Scientist: The target is a PemK/MazF family toxin of a type II toxin-antitoxin system, from a Verrucomicrobiota bacterium.

Target sequence: MRLELFSSVREGDQPNLVCLQNSKLTALPTVLVCPLKESMAMTPLRVRFSLGGKDWVVACDLLRPIHRQGLRPMGYLDEKTSVEIVQTFLRILPGPFAEAGLRPGFRYERRGR

Starting nanobody, numbered sequentially along the chain: QVQLVESGGGLVQAGGSLRLSCAASGFTFDDYYTHWYRQAPGKEREWVAAIHRISGDTHYADSVKGRFTISRDNAKNTVYLQMNSLKPEDTAVYYCNVTHVTRDNDLLSYWGQGTQVTVSA

Folding the sequences together gives this model.
């Protein structure tokens, strides 16, 4: 599973958004995105990773819907980074996703928390 | 060697049409977007449209949606931009660009030399 990168600006060659929308939900007019920047304050809900030889930060806590039209596609992140971003976002959700390892009968194993 | 060659630019009256072509060669990967960008004199280069080589998914800037159509012919490694209902504001050098993010998170970007489009009033 690889998350898609977008830019919401018309100039430049750098992404500024990571799309967390399930790729099978293609009919929806909006997509769920998180901001992506070269510099941002780190928190436990933010992920630092390398892209194009530079360090980037995605803020999973700043998830928002935006209109799909006008987004410039920039490609797909690697699988390891994509999984880390989704796992970090799951910490925001209530119920079994945030507490997956603590609920009886719901088993969820994580590598490198 | 990676090469992108644009063609099809020219002079056209407002309301007219042009079709641009971008012929690509030398790529060792196939999961990439091909973009069109344009740059008017004294302005920053702006994104126009994109198409994915494999999925065929298309994306457009708001300023051109409904007037421009991006398409591909993978057998010829060529991407087209059909431009209809042209306006003087569409006057620019049009650039073909290929972007690809590798499975190791390398961000690759390749540019053509550009083709001039001039739309007279």
């Amino acid at each position: 599973m690889r998350l898609e990168l977008f830019s919401s600006v018309r100039e430049g060659d750098q992404p500024n958004l990571v799309c967390l929308q399930n790729s099978k939900l293609t009919a929806l007019p909006t997509v769920l995105v998180c901001p992506l920047k070269e510099s941002m304050a780190m928190t436990p809900l933010r992920v630092r990773f390398s892209l194009g030889g530079k360090d980037w930060v995605v803020a999973c806590d700043l998830l928002r819907p935006i209109h799909r039209q006008g987004l410039r596609p920039m490609g797909y992140l690697d699988e390891k980074t994509s999984v880390e971003i989704v796992q970090t976002f799951l910490r925001i959700l209530p119920g079994p996703f945030a507490e997956a390892g603590l609920r009886p009968g719901f088993r969820y194993e994580r590598r490198g928390r | 060697q990676v090469q992108l060659v644009e063609s099809g630019g020219g002079l056209v009256q407002a309301g007219g049409s042009l079709r641009l072509s971008c012929a690509a060669s030398g790529f060792t990967f196939d999961d990439y977007y091909t973009h069109w960008y344009r740059q008017a004199p004294g302005k920053e280069r702006e994104w126009v449209a994109a198409i994915h080589r494999i999925s065929g998914d298309t994306h457009y800037a708001d300023s051109v949606k409904g007037r421009f159509t991006i398409s591909r012919d993978n057998a010829k490694n060529t991407v087209y931009l059909q431009m209809n209902s042209l306006k003087p504001e569409d006057t620019a050098v049009y650039y073909c660009n290929v972007t690809h993010v590798t499975r190791d998170n390398d961000l690759l970007s390749y540019w053509g030399q550009g083709t001039q489009v001039t739309v007279s009033a």

All structures and binding outcomes here come from computational prediction, with nothing measured in an assay.

In the first trial, does binding get worse or better with Val101Glu in the binder's CDR3?

Colleague: Much worse, the prediction says, so the starting design remains the parent. Val101 lies against the target's Gly75 and Tyr76, and its backbone hydrogen-bonds to the target's Arg2. With glutamate, no reliable binding pose emerges. Burying a charge against that uncharged patch is probably costly.

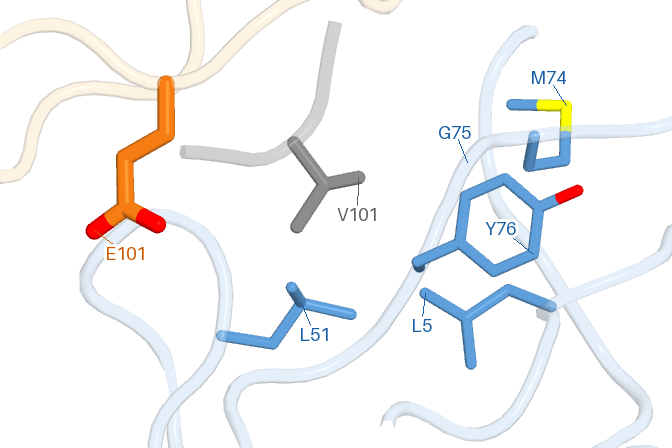
Val101Glu laid onto the parent's pose near target Leu5, Leu51, Met74, Gly75 and Tyr76, with the old side chain gray, the new one orange and target residues blue. Dashes in these pictures mark polar contacts in a single prediction; only those that persist from model to model count as bonds in the text.

Scientist: Does Leu107Ile, also in CDR3, disrupt association with the target?

Colleague: No, it is predicted to promote association, and this variant becomes the parent. Leu107 only grazes the target's Asp13, Pro15, Leu51, Gly52 and Met74, whereas isoleucine settles against Leu51 and Gly52. Branching closer to the backbone seems to give a better fit at the same size.

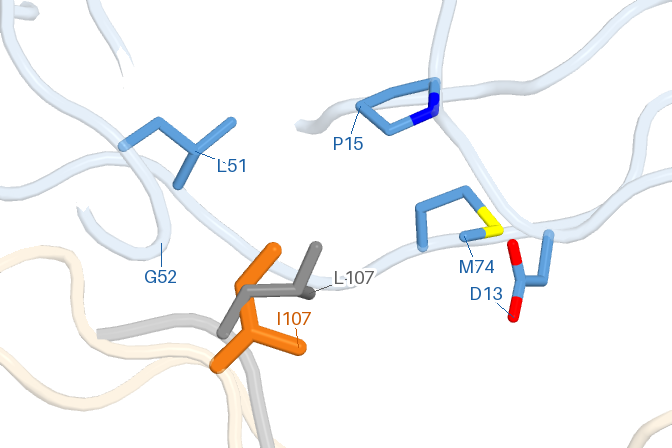
Leu107Ile with target Asp13, Pro15, Leu51, Gly52 and Met74.

Scientist: Will Arg103Lys in CDR3 let the binder engage more strongly?

Colleague: No, about as strongly in the model, so the parent stays. The binder's Arg103 forms a salt bridge with the target's Glu79, but also rests against the target's Arg2, a like charge. Lysine only brushes Arg2 and nearby Asp78. Losing an attraction and a repulsion together may even out.

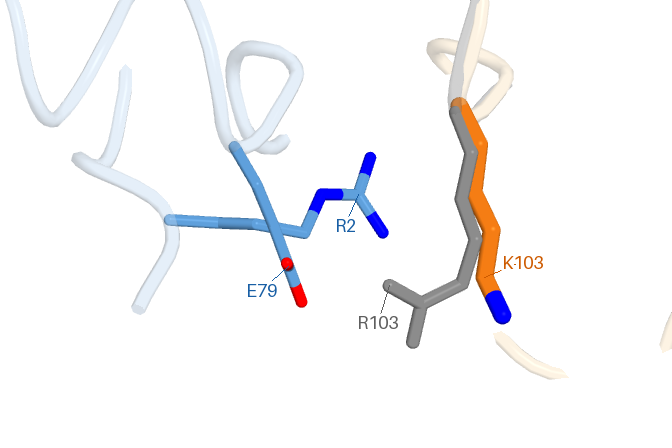
Arg103Lys with target Arg2 and Glu79.

Scientist: How would you classify the effect of Arg103Tyr on affinity: enhancing, neutral or detrimental?

Colleague: Detrimental, as computed, and it is dropped. Tyrosine keeps contact with the target's Arg2 but gives up the bridge to Glu79, while the binder's Trp47 gains contact with the target's Gly70. Lysine loses that bridge without penalty, so the contacts don't fully explain this. The rigid ring may fit poorly.

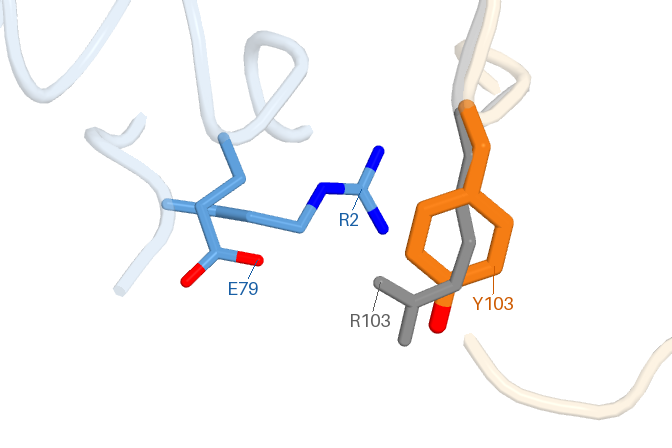
Arg103Tyr with target Arg2 and Glu79.

Scientist: Does Asp106Tyr in CDR3 make the binder stickier?

Colleague: No, it is predicted to be about equally sticky, and the parent is unchanged. Asp106 hardly reaches the target's Gly52, and tyrosine finds no lasting contact. A large side chain presumably adds little where it has no surface to cover.

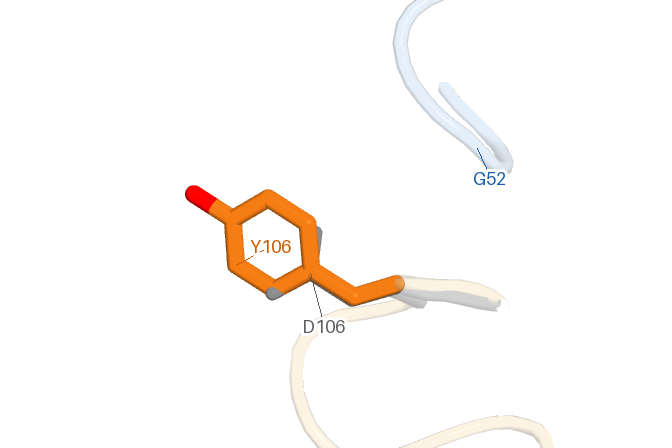
Asp106Tyr with target Gly52.

Scientist: Is Asn105Leu, next door, a neutral change for binding?

Colleague: No, it is predicted to be severely detrimental and is discarded. Asn105 hydrogen-bonds to the backbones of the target's Ser50 and Asp78 and to the Asp78 side chain. It also touches the target's Leu51 and pairs backbone to backbone with Gly52. With leucine, the model cannot place the binder with confidence. Leucine is similar in size, but its side chain makes no hydrogen bonds, which likely leaves those polar groups without a partner.

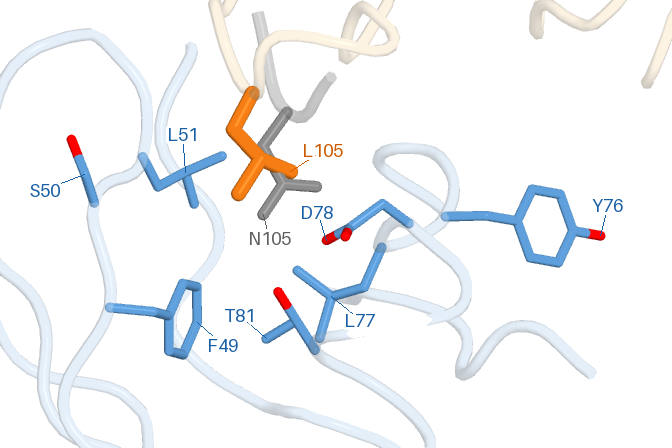
Asn105Leu with target Phe49, Ser50, Leu51, Leu77, Asp78 and Thr81.

Scientist: Does binding get worse or better with Val101Ile and Asn105Arg together?

Colleague: Better, by prediction, and both mutations enter the parent. Ile101 keeps the target's Gly75 and reaches Leu5, Leu51 and Met74, giving up Tyr76 and the backbone bond to Arg2. Arg105 keeps the backbone bonds to the target's Ser50 and Gly52, adds hydrogen bonds to the Ser50 and Thr81 side chains, and forms a salt bridge with Asp78. It also extends to the target's Phe49 and Leu77. The binder's Arg103 loses its bridge to the target's Glu79. Both new side chains look well matched, but this trial cannot divide the credit.

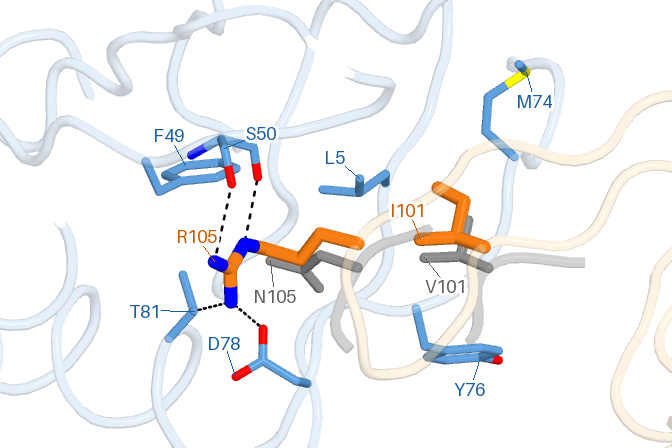
Val101Ile and Asn105Arg with target Leu5, Phe49, Ser50, Met74, Tyr76, Asp78 and Thr81.

Scientist: Does Thr99Val in CDR3 disrupt association?

Colleague: No, the model has it promoting association, so it is carried forward. Both residues touch the target's Met74, but valine replaces a hydroxyl with a methyl, which plausibly suits that nonpolar neighbor. Elsewhere, the binder's Ile107 gains contact with the target's Asp13 and Gln14, and the binder's Ser109 hydrogen-bonds to Asp13. The binder's Trp47 loses a backbone bond to the target's Arg10. Some of the benefit may come from how the loop settles.

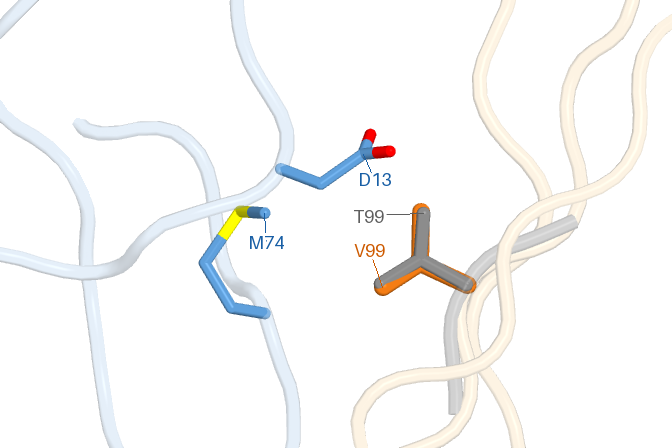
Thr99Val with target Asp13 and Met74.

Scientist: Will Arg105Asn with Ser109Phe, both in CDR3, let the binder engage more strongly?

Colleague: No, less strongly according to the prediction, and neither is kept. Asn105 recovers its earlier hydrogen bonds but lacks arginine's salt bridge to the target's Asp78 and its reach to Phe49, Leu77 and Thr81. Phe109 touches the target's Asp13 and Met74 but cannot make serine's hydrogen bond to Asp13. The binder's Ile107 also loses the target's Asp13 and Gln14. Either mutation could be responsible.

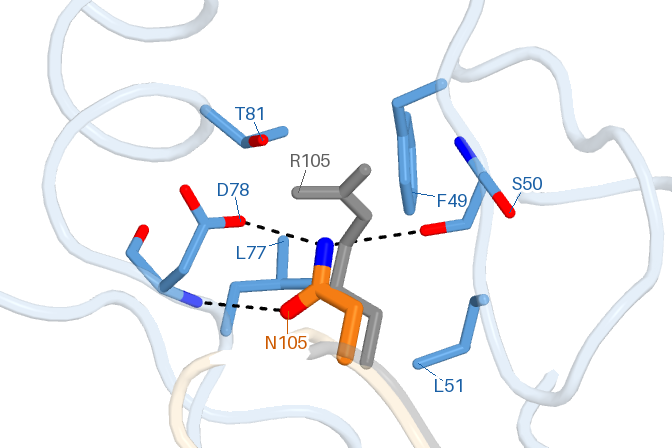
Arg105Asn with target Phe49, Ser50, Leu51, Leu77, Asp78 and Thr81.

Scientist: Is the pair Arg105His and Ile107Asn enhancing, neutral or detrimental?

Colleague: Strongly detrimental to predicted affinity, so the parent stands. His105 has only a backbone hydrogen bond to the target's Gly53 in place of arginine's whole network. Asn107 loses the target's Leu51 and merely skims Asp13, Pro15 and Gly52. Framework contacts shift too, with the binder's Lys65 losing its hydrogen bond to the target's Gln69. Weakening two neighboring anchors at once probably unseats the loop.

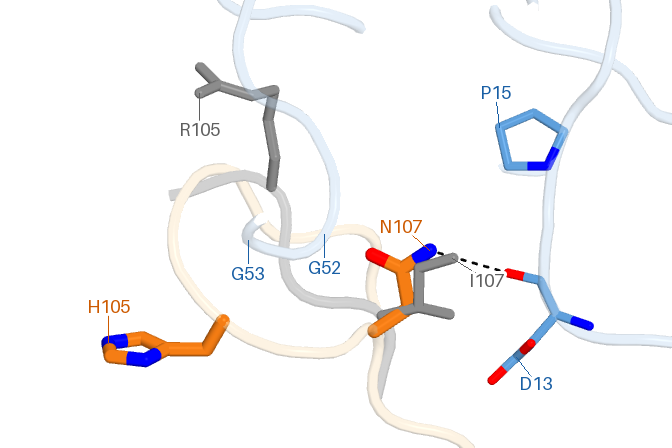
Arg105His and Ile107Asn, with the old binder laid onto the new pose, near target Asp13, Pro15, Gly52 and Gly53.

Scientist: Does Arg103Ser make the binder stickier?

Colleague: No, about equally sticky in the model, and it isn't adopted. In this parent, Arg103 merely sits near the like charge of the target's Arg2. Serine removes that pairing and lightly touches the target's Asp78, which suggests the repulsion costs little.

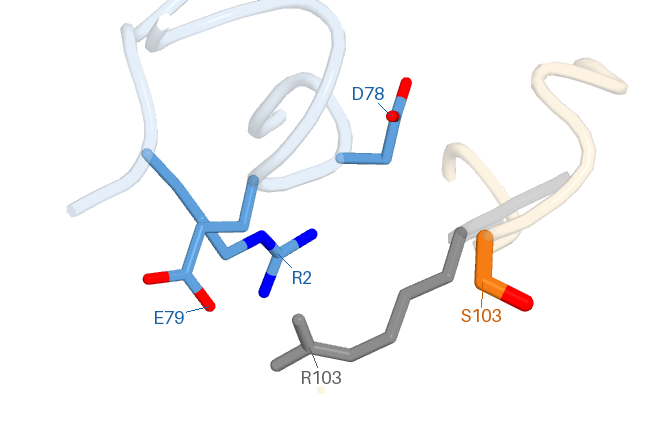
Arg103Ser with target Arg2, Asp78 and Glu79.

Scientist: Is Asp57Asn in CDR2 neutral for binding?

Colleague: Yes, it is predicted to be neutral, and the parent keeps aspartate. Either residue makes only glancing contact with the target's Tyr76, so the charge at this edge appears unimportant.

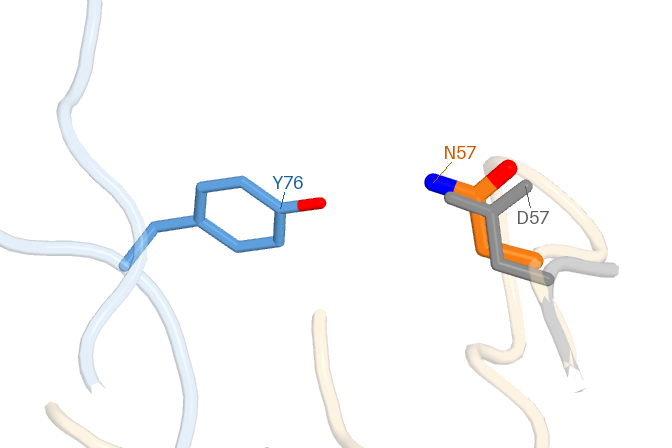
Asp57Asn with target Tyr76.

Scientist: Does binding get worse or better with Arg103Leu?

Colleague: Most likely neither, going by the prediction, so the parent stays. Leucine removes the like charge near the target's Arg2 and rests against Asp78. A nonpolar side chain beside a carboxylate probably gains little, and lysine, serine and leucine all being tolerated suggests this position carries little of the interface.

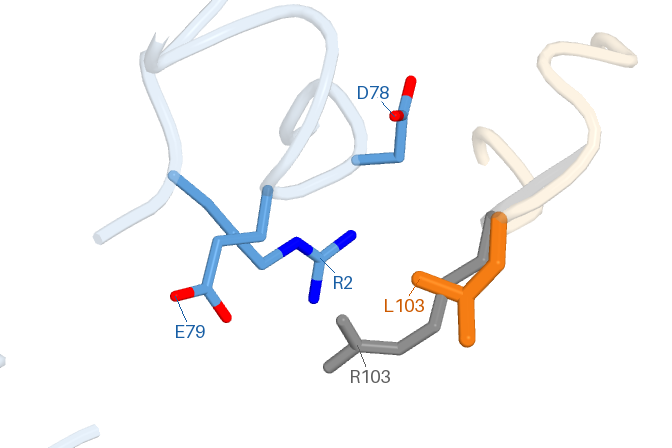
Arg103Leu with target Arg2, Asp78 and Glu79.

Scientist: Does Tyr33Phe in CDR1, combined with Arg105Lys, disrupt association?

Colleague: Yes, predicted association suffers, and both are dropped. Phe33 still lies on the target's Pro73 and Gly75 and adds Met74 and Tyr76, but without the hydroxyl it loses the hydrogen bond to Glu4. Lys105 keeps the backbone pairing with the target's Gly52, yet loses the hydrogen bonds to Ser50 and Thr81 and the salt bridge to Asp78. Both give up polar contacts, so neither can be singled out.

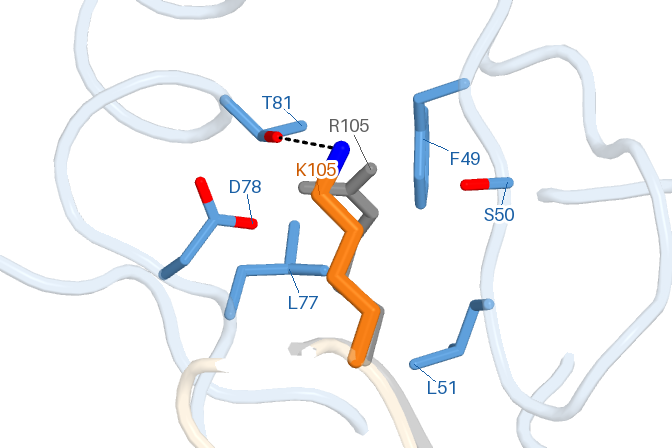
Arg105Lys with target Phe49, Ser50, Leu51, Leu77, Asp78 and Thr81.

Scientist: Will Ile101Leu with Ser109Asn let the binder engage more strongly?

Colleague: No, far less strongly as modelled, and the parent is retained. Leu101 keeps the target's Leu5, Met74 and Gly75, adding Tyr76 and a backbone bond to Arg2. Asn109 still hydrogen-bonds to the target's Asp13, though it sits less snugly. Those changes hardly explain so large a drop. However, the binder's Arg105 loses its contact with the target's Phe49 and its hydrogen bonds to Ser50, so the pair may push the loop out of position.

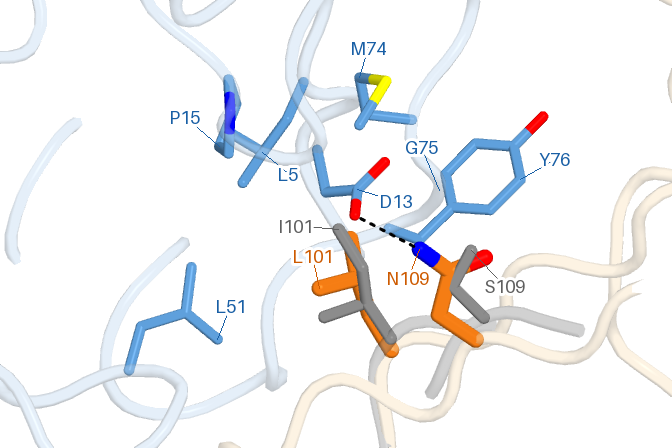
Ile101Leu and Ser109Asn with target Leu5, Asp13, Pro15, Leu51, Met74, Gly75 and Tyr76.

Scientist: How would you classify Tyr33Arg: enhancing, neutral or detrimental?

Colleague: Highly detrimental in the prediction, so tyrosine stays. Arginine turns the hydrogen bond with the target's Glu4 into a salt bridge, keeps Pro73 and hydrogen-bonds to Tyr76, but loses Gly75. Farther off, the binder's Lys65, Arg105 and Ile107 lose contact or bonding with the target's Gln69, Phe49 and Gln14, respectively. A flat ring over Pro73 and Gly75 seems to be worth more than a new charge pair.

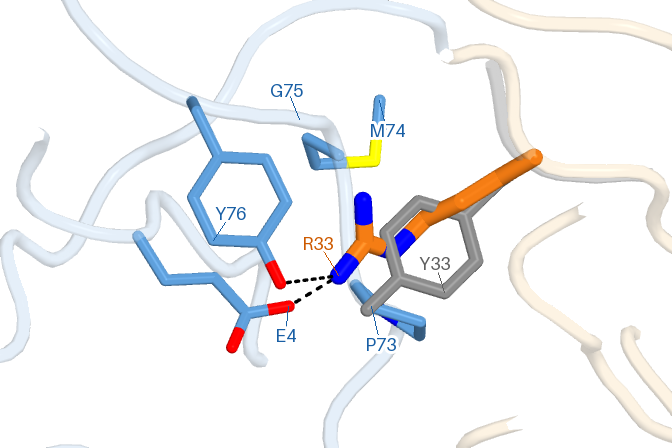
Tyr33Arg with target Glu4, Pro73, Met74, Gly75 and Tyr76.

Scientist: Does Arg105Asn alone make the binder stickier?

Colleague: No, it is computed to be less sticky and isn't kept. Asparagine hydrogen-bonds to the target's Ser50 and Asp78, but has no salt bridge and falls short of Phe49, Leu77 and Thr81. The binder's Ile107 and Ser109 also loosen around the target's Asp13. This isolates a contribution from Arg105 in the current parent, and shows that the earlier pairing with Ser109Phe needs no second cause for its decline.

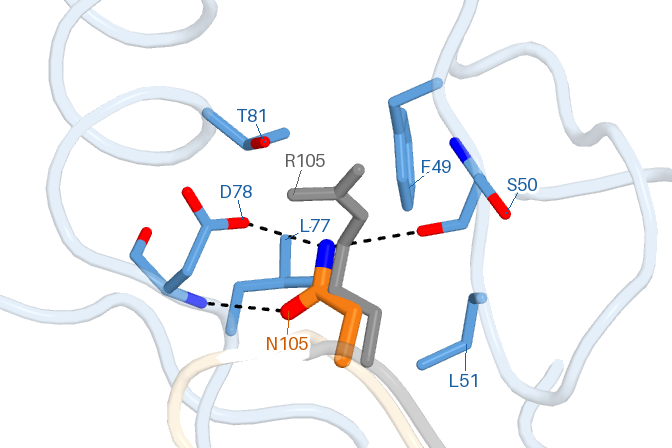
Arg105Asn with target Phe49, Ser50, Leu51, Leu77, Asp78 and Thr81.

Scientist: Is Arg105Lys by itself a neutral change?

Colleague: No, it is predicted to be detrimental, so arginine remains. Lysine touches the target's Ser50, Leu51 and Asp78 and keeps the bonds to Gly52 and Thr81. It loses the Ser50 hydrogen bonds, the Asp78 salt bridge and the contacts with Phe49 and Leu77. Positive charge alone appears insufficient, probably because arginine's broad guanidinium group can serve several partners at once.

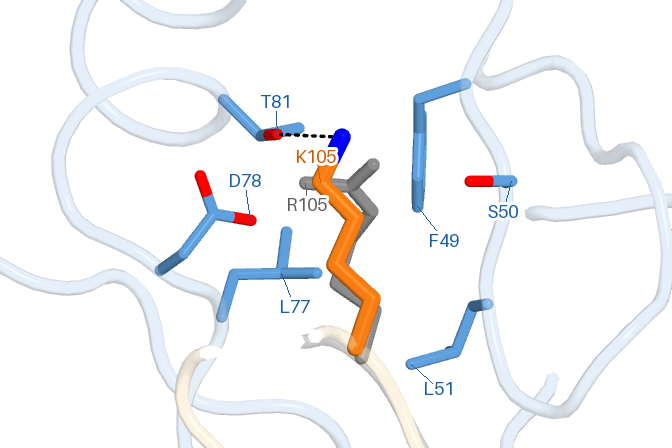
Arg105Lys with target Phe49, Ser50, Leu51, Leu77, Asp78 and Thr81.

Scientist: Does binding get worse or better with Ala50Met in CDR2 plus Ile107Asn?

Colleague: Much worse, as predicted, and neither is adopted. In the parent, Ala50 sits against the target's Pro73, and Ile107 against the target's Asp13, Gln14, Leu51 and Gly52. The variant yields no trustworthy pose. Methionine may crowd Pro73, and asparagine may forfeit the nonpolar contact with Leu51. Both trials containing Ile107Asn fare very poorly, but neither tests it alone.

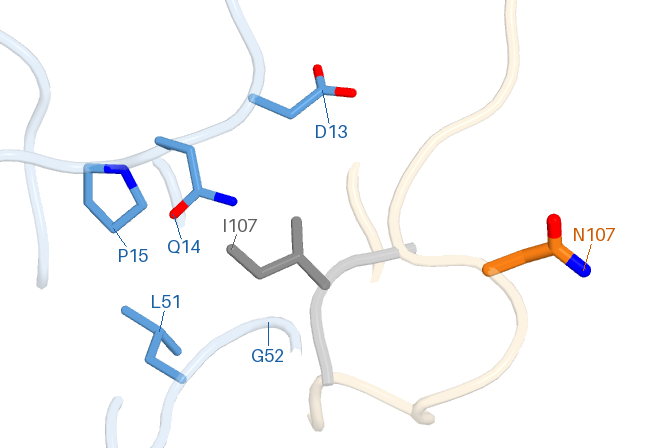
Ile107Asn laid onto the parent's pose near target Asp13, Gln14, Pro15, Leu51 and Gly52.

Scientist: Which design is best overall?

Colleague: The one carrying Thr99Val, Val101Ile, Asn105Arg and Leu107Ile, all in CDR3. It is predicted to bind far better than the starting design, with a confidently modelled interface.

Its sequence is: QVQLVESGGGLVQAGGSLRLSCAASGFTFDDYYTHWYRQAPGKEREWVAAIHRISGDTHYADSVKGRFTISRDNAKNTVYLQMNSLKPEDTAVYYCNVVHITRDRDILSYWGQGTQVTVSA

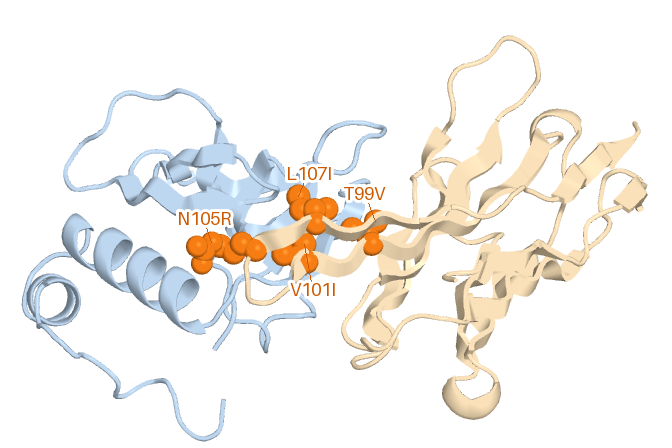
The whole final complex, with the target pale blue, the binder pale orange and the side chains that differ from the start as orange spheres.

Scientist: What does this target want from a binder?

Colleague: The predictions favor branched nonpolar side chains in CDR3: Val99 against the target's Met74, Ile101 against its Leu5, Met74 and Gly75, and Ile107 against its Leu51 and Gly52. At binder position 105 they favor arginine, which links the target's Ser50, Asp78 and Thr81 while lying along Phe49, Leu51 and Leu77.

They also favor keeping the binder's Tyr33, which covers the target's Pro73 and Gly75 and hydrogen-bonds to Glu4. The binder's His35, Ala50 and His59 surround that same proline, and its framework residues Tyr37, Trp47, Asp62 and Lys65 hold the target's stretch from Gln69 to Arg72, though none of these is tested alone. Binder positions 57, 103 and 106 offer no predicted gain with the residues tried.

The predictions disfavor glutamate at 101, arginine at 33, tyrosine at 103, and leucine, asparagine or lysine at 105. Asparagine at 107, methionine at 50, histidine at 105, phenylalanine at 33, leucine at 101 and replacements for Ser109 appear only in pairs that fare worse, so the case against each is less certain.